# Changing a minibinder against a Peptidase S24/S26A/S26B/S26C domain-containing protein

The target was a Peptidase S24/S26A/S26B/S26C domain-containing protein from Zhengella mangrovi.

Target sequence: MFPAIEDGSLIYYSRHLPPDVMVNQRAVVQLADGRVFVKIIRPGSRPGFWTLQSVNAQYADILDVVVEWAAPIDWIKPRG

Starting binder: NNEAEELSSAAQLLAEGDGSGVVPAAIVRLILRRARGVLSARNRRELRALLARAERNGSISELEFIRFVARAPGIHVRRYRHQ

Computed backbone of the complex, before any changes:
């Protein structure tokens, strides 16, 4: 289980990796439509597809999507 | 959803006036270690110079670091926002 990230935090990341090496890890991810999120990457229902779990338990999972890349988070700098 | 969207992130942060804190030397070292394979030789040298200064002082200005990130294609920063 991962702690929630404070709204307004700065997220530093670098290497863009295939999502399969980031399974069960918190990562910065880009979806096919270009949106970028911080999510926990879970396997989807079939190869090549992923379920993205929010680090904030009140938000629903994003099911069975293509992930263009995943990035390990280098540093989360809280706003306050 | 709790979302983080990649803007031209360092440039957007600079335009918004962000970057008033410091970056600890340990973080600069971590970022160098993780990003060196995606940085140009020039940007690696510049990051090493930033690290050397951060190690002498304990930290460097976050504003100065974000300015470096803005010109270093292999390193990214963005603000996390709840949507």
């Amino acid at each position: 289980m991962f702690p929630a990230i404070e709204d307004g935090s700065l997220i530093y990341y670098s290497r863009h990796l295939p999502p399969d090496v980031m399974v069960n890890q918190r990562a910065v991810v880009q979806l096919a439509d270009g949106r970028v999120f911080v999510k926990i990457i879970r396997p989807g229902s079939r190869p090549g597809f992923w379920t993205l779990q929010s680090v904030n338990a009140q938000y629903a999972d994003i099911l069975d999507v293509v992930v263009e890349w995943a990035a390990p988070i280098d540093w989360i700098k809280p706003r306050g | 959803n709790n979302e983080a969207e990649e803007l031209s992130s360092a440039a957007q942060l600079l335009a918004e006036g962000d970057g008033s804190g410091v970056v600890p030397a340990a973080i600069v070292r971590l970022i160098l270690r993780r990003a060196r394979g995606v940085l140009s030789a020039r940007n690696r040298r510049e990051l090493r110079a930033l690290l050397a200064r951060a190690e002498r002082n304990g930290s460097i200005s976050e504003l100065e670091f974000i300015r470096f990130v803005a010109r270093a294609p292999g390193i990214h920063v963005r603000r996390y926002r709840h949507q």

All structures and binding effects here were computed, and none was tested by experiment.

## The chain ends and the rim

We begin at the binder's tail, with Gln83 to Tyr. The glutamine had only grazed target Tyr59. This mutant was predicted to bind about as well as the starting design, which remained the best design so far. The tyrosine made the same glancing contact, so the ring probably had little to grip.

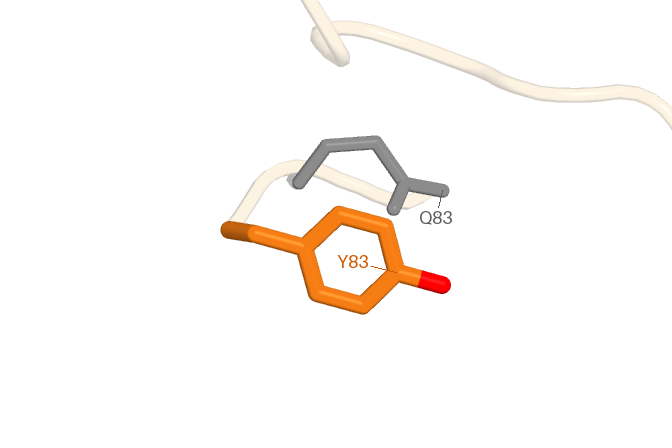
Gln83 to Tyr, with the old side chain gray and the new one orange; target residues, blue in the close-ups, are too distant to appear here. Dashes in these pictures mark polar contacts in a single prediction; the text counts only contacts that most of the models share.

The next mutant combined Ala4 to Val, Ile66 to Val and Ile75 to Asp. Ala4 had no lasting target contact, Ile66 brushed target Leu10 and Tyr12, and Ile75 brushed target Tyr13 and Ser14. It was predicted to bind far worse, and no reliable complex emerged. The isoleucines may have supported the binder's own fold, though no single change can be blamed.

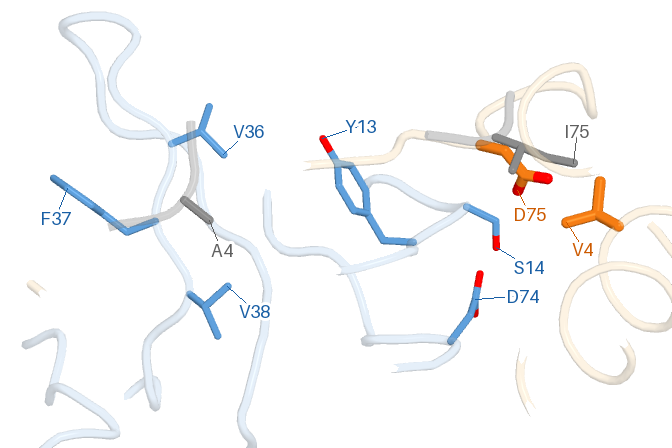
Ile75 to Asp and Ala4 to Val, with target Tyr13, Ser14, Val36, Phe37, Val38 and Asp74.

Then came Ala35 to Gly, Glu62 to Ile and His76 to Tyr. Ala35, in the second helix, just reached target Ser14. Glu62 hydrogen-bonded to target Tyr12 and formed a salt bridge with Lys77, while His76 paired its backbone with target Tyr13. Predicted binding was far worse, again without a dependable placement. Isoleucine cannot make glutamate's polar contacts, and glycine can loosen a helix; either might have contributed.

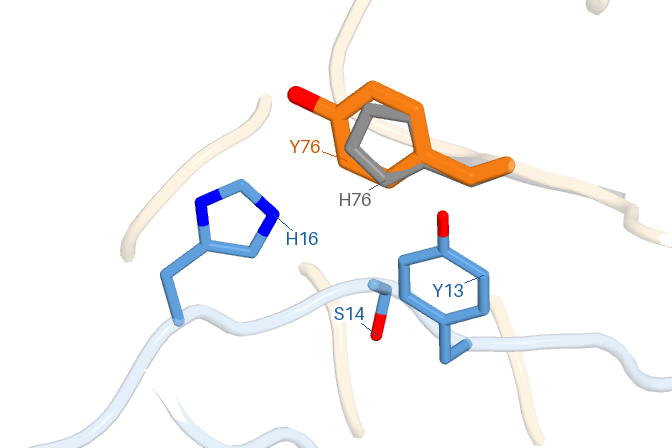
His76 to Tyr, with target Tyr13, Ser14 and His16.

Ala35 to Lys altered that light contact with target Ser14 on its own. This mutant was predicted to bind far worse. Yet the lysine hydrogen-bonded to Ser14, and the binder's N-terminal end gained contacts. Binder Glu6 and Arg34 lost hydrogen bonds to target Tyr13 and the Ile73 backbone. The contacts gave no clear explanation, though a long side chain may fit poorly here.

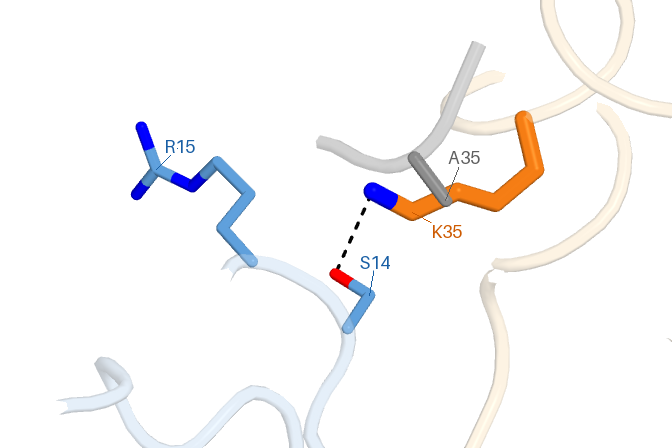
Ala35 to Lys, with target Ser14 and Arg15.

## The last strand and the helices

Ala35 to Glu was tried with Phe65 to Gly and Arg79 to Tyr. Ala35 sat by target Ser14, and Phe65 rested on target Tyr12. Binder Arg79, in the last strand, hydrogen-bonded to the target's Gly8 backbone and lay against Leu10. The combination was predicted to bind far worse and could not be placed with confidence. Removing a whole aromatic ring was one plausible cause among three.

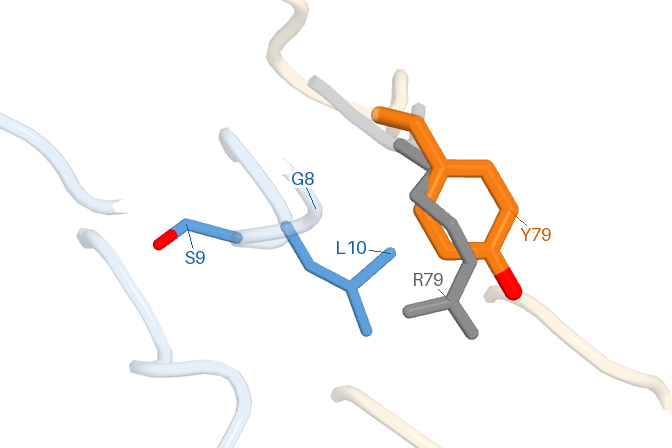
Binder Arg79 to Tyr, with target Gly8, Ser9 and Leu10.

Another mutant carried Ile27 to His, Val77 to Tyr and Arg79 to His. The original residues lay against target Trp75, Tyr12, and Gly8 with Leu10, respectively. Here too binding was predicted to be far worse, with no trustworthy arrangement. Two aliphatic contacts and the arginine's reach had been altered at once, so their effects could not be separated.

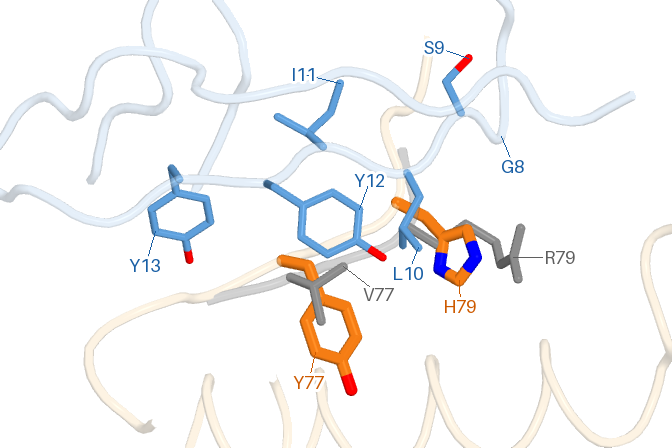
Binder Arg79 to His and Val77 to Tyr, with the target stretch from Gly8 to Tyr13.

Next were Glu6 to Gln, Leu13 to Val and Ile31 to Tyr. Binder Glu6 had hydrogen-bonded to target Tyr13, Leu13 had met target Leu10, and Ile31 had leaned on target Asp74. The mutant was predicted to bind worse. Gln6 lay against target Arg35 and Phe37, Val13 kept the Leu10 contact, and Tyr31 added target Tyr12. Binder Arg34 lost its bond to the target's Ile73 backbone. These contacts did not single out a cause.

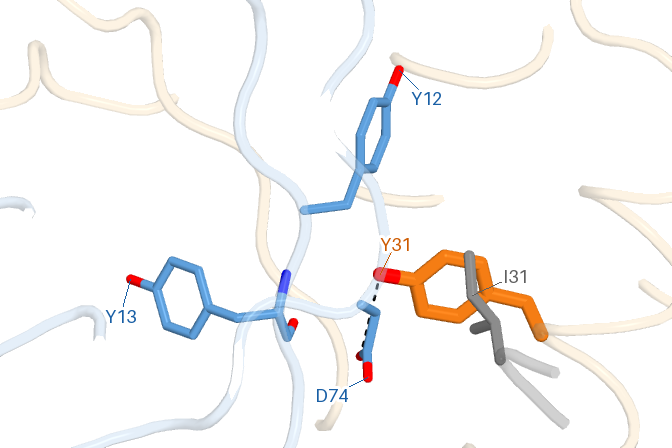
Ile31 to Tyr, with target Tyr12, Tyr13 and Asp74.

Glu5 to Gln, Leu13 to Met and Gln83 to Leu followed. Glu5 had skimmed target Val36, Leu13 had covered target Leu10, and Gln83 had grazed target Tyr59. Binding was predicted to be far worse. Neither Gln5 nor Met13 held a steady contact, whereas Leu83 reached target Phe37 and binder Arg81 formed a salt bridge with target Asp7. The binder had apparently shifted, and its new contacts may not have repaid the losses.

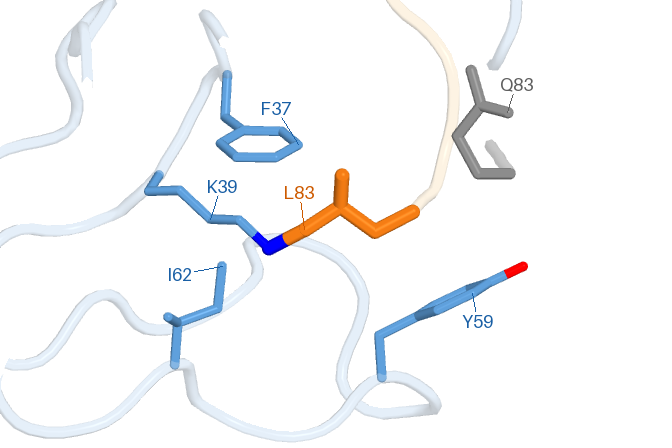
Gln83 to Leu, with the old binder laid onto the new pose beside target Phe37, Lys39, Tyr59 and Ile62.

Ala35 to Gln returned to the position beside target Ser14. The mutant was predicted to bind far worse, although glutamine hydrogen-bonded to both Ser14 and target Asp74. Binder Glu6 again lost its bond to target Tyr13. Since lysine and neutral glutamine fared alike, size seemed a likelier problem than charge.

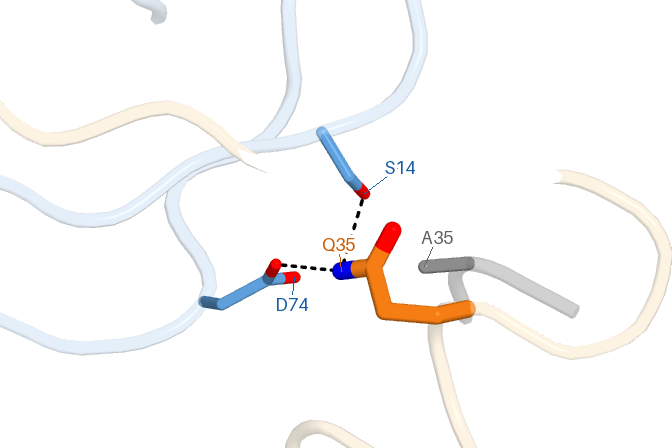
Ala35 to Gln, with target Ser14 and Asp74.

## Around target Ile11 and Trp75

Tyr80 to Phe removed a hydroxyl from a ring nestled among target Ile5, Glu6, Ser9, Ile11 and Val38. This residue's backbone also paired with target Gly8 and Ser9. Predicted binding was essentially unchanged, and the change was not kept. Phenylalanine preserved all those contacts, suggesting that the ring and backbone did the work. Binder Glu6 lost its Tyr13 bond here too, so that loss alone hardly explained the earlier setbacks.

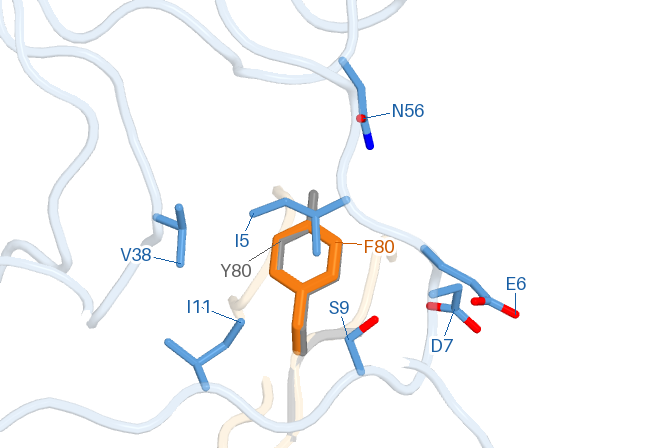
Tyr80 to Phe, with target residues including Ile5, Ser9, Ile11 and Val38.

Ile27 to Ser replaced a second-helix side chain that pressed on target Trp75. This lone change was predicted to make binding far worse, and it left no credible complex. A small polar serine presumably could not cover the broad indole ring as isoleucine had.

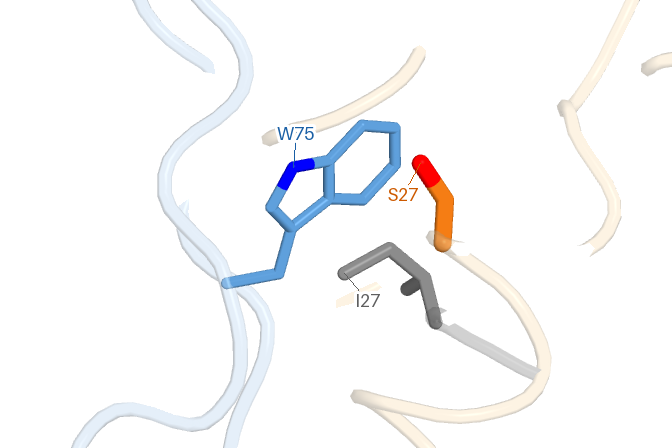
Ile27 to Ser, with the mutant laid onto the earlier design's pose beside target Trp75.

Val23 to Pro changed another contact with target Trp75, in the binder's second strand. The mutant was predicted to bind worse. Proline still touched the tryptophan, and binder Arg81 gained a salt bridge with target Asp7. The cost may instead have been in the backbone, which proline stiffens and deprives of an amide hydrogen.

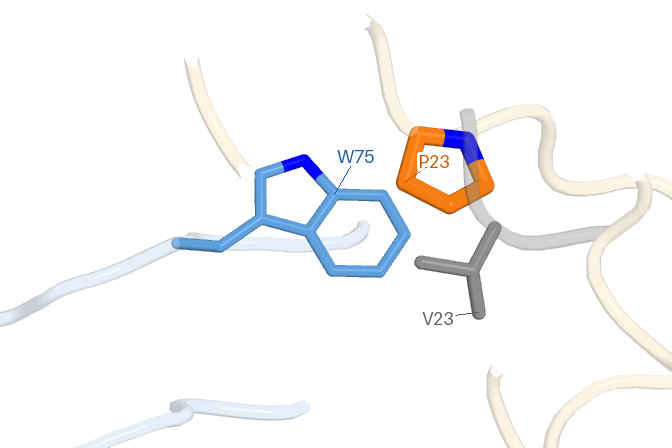
Val23 to Pro, with target Trp75.

## The second helix and the flanks of the last strand

Leu30 to His, His76 to Tyr and His82 to Arg came together. Leu30 had scarcely reached target Asp74, His76 had paired with target Tyr13, and His82 had made a backbone hydrogen bond to target Asp7. This mutant was predicted to bind better and became the best design so far, carrying all three changes forward.

His30 hydrogen-bonded to the target's Asp74 backbone. Tyr76 kept its pairing and spread onto target Ser14 and His16, and Arg82 added target Tyr59. Elsewhere, binder Glu5 gained a backbone bond to target Val38 and a salt bridge with Lys39. The broader interface probably helped, but no single change could be credited. Tyr76 had also been in an earlier, much poorer combination, which evidently said little about that residue alone.

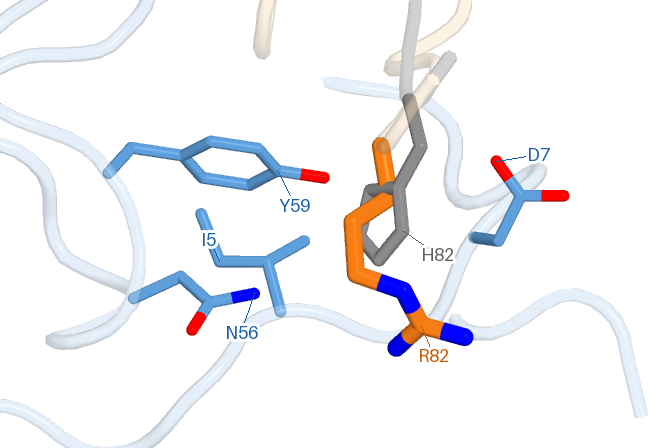
His82 to Arg, with target Ile5, Asp7, Asn56 and Tyr59.

On this new background came Ala35 to Ser, where alanine still only brushed target Ser14. The mutant was predicted to bind about equally well and was set aside. Serine lightly touched target Ser14 and Arg15. Binder Arg34 and Arg36 gained backbone bonds in that loop, while Glu5 lost its pairing with target Val38. The result fitted a preference for small side chains at position 35.

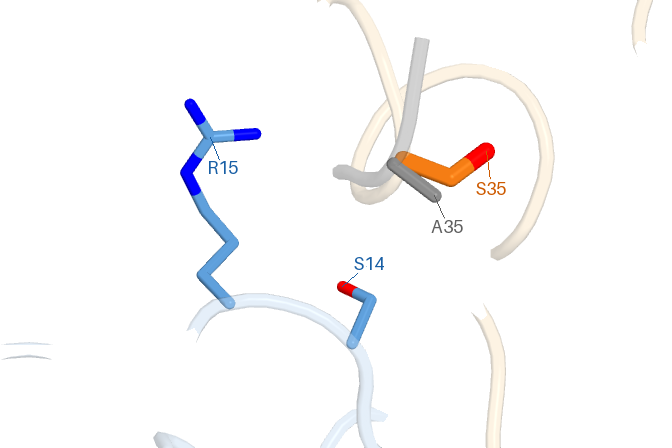
Ala35 to Ser, with target Ser14 and Arg15.

## The first strand and its leading loop

Glu5 to Asp shortened an acid in the binder's first strand. Besides its links to target Val38 and Lys39, the glutamate had hydrogen-bonded to target Ser54 and the Val55 backbone. Binding was predicted to be better, and this mutant became the best design so far.

Asp5 gave up the Val55 bond but kept the others and settled against Lys39. Binder Ala4 gained a backbone bond to that lysine and Leu7 reached target Ile11, although Arg82 lost its bond to target Tyr59. The shorter side chain may have seated the strand more snugly while retaining the charge pair.

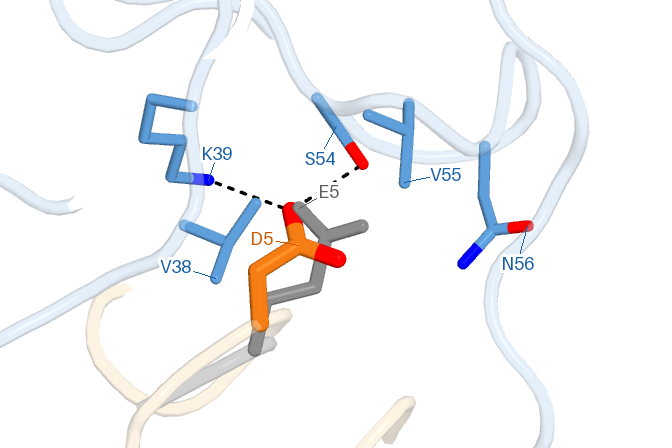
Glu5 to Asp, with target Val38, Lys39, Ser54, Val55 and Asn56.

Asn2 to Asp altered a loop residue that made a backbone hydrogen bond to target Arg35. The mutant was predicted to bind much as before, and the change was not retained. A salt bridge with Arg35 replaced the hydrogen bond, perhaps an even trade at a flexible chain end.

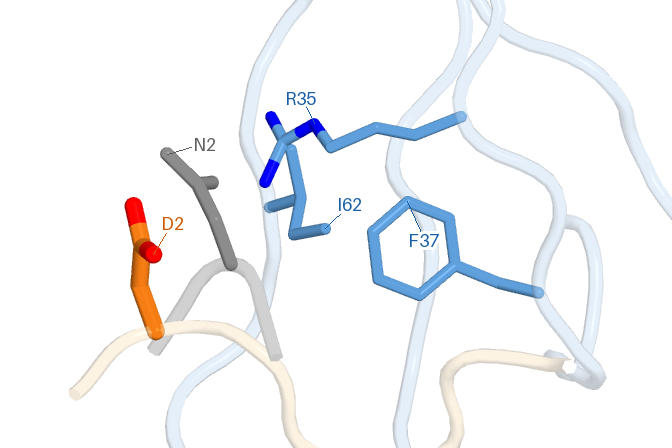
Asn2 to Asp, with target Arg35, Phe37 and Ile62.

## What this target wants

The best design overall carried Glu5 to Asp, Leu30 to His, His76 to Tyr and His82 to Arg. It was predicted to bind far better than the starting design, with a confidently modelled interface.

Final binder: NNEADELSSAAQLLAEGDGSGVVPAAIVRHILRRARGVLSARNRRELRALLARAERNGSISELEFIRFVARAPGIYVRRYRRQ

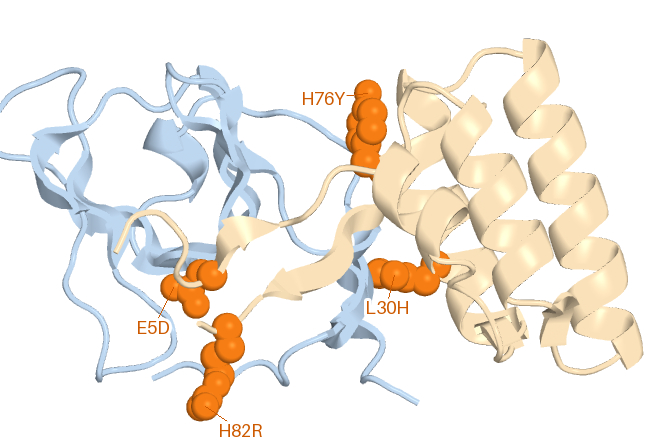
The final complex, with the target pale blue, the binder pale orange and the changed side chains as orange spheres.

The predictions favored a binder that paired with two target strands. Binder Tyr76, Arg78 and Tyr80 ran along target Gly8 to Tyr13, with either tyrosine or phenylalanine serving at position 80. Binder Asp5 and Leu7 paired with target Val38 and Val36, and the short acid was preferred to glutamate beside target Lys39.

They also favored hydrophobic cover for target Trp75, supplied by binder Val23, Pro24 and especially Ile27. Binder Ile31, Phe65 and Val77 covered target Tyr12, Leu13 met target Leu10, His30 and Arg34 engaged target Asp74, and Glu62 faced target Lys77. Those contacts look worth preserving, though none was tested alone.

The changes to avoid, by these predictions, were a small polar residue at binder position 27, proline at 23, and long side chains at 35, even ones that added hydrogen bonds.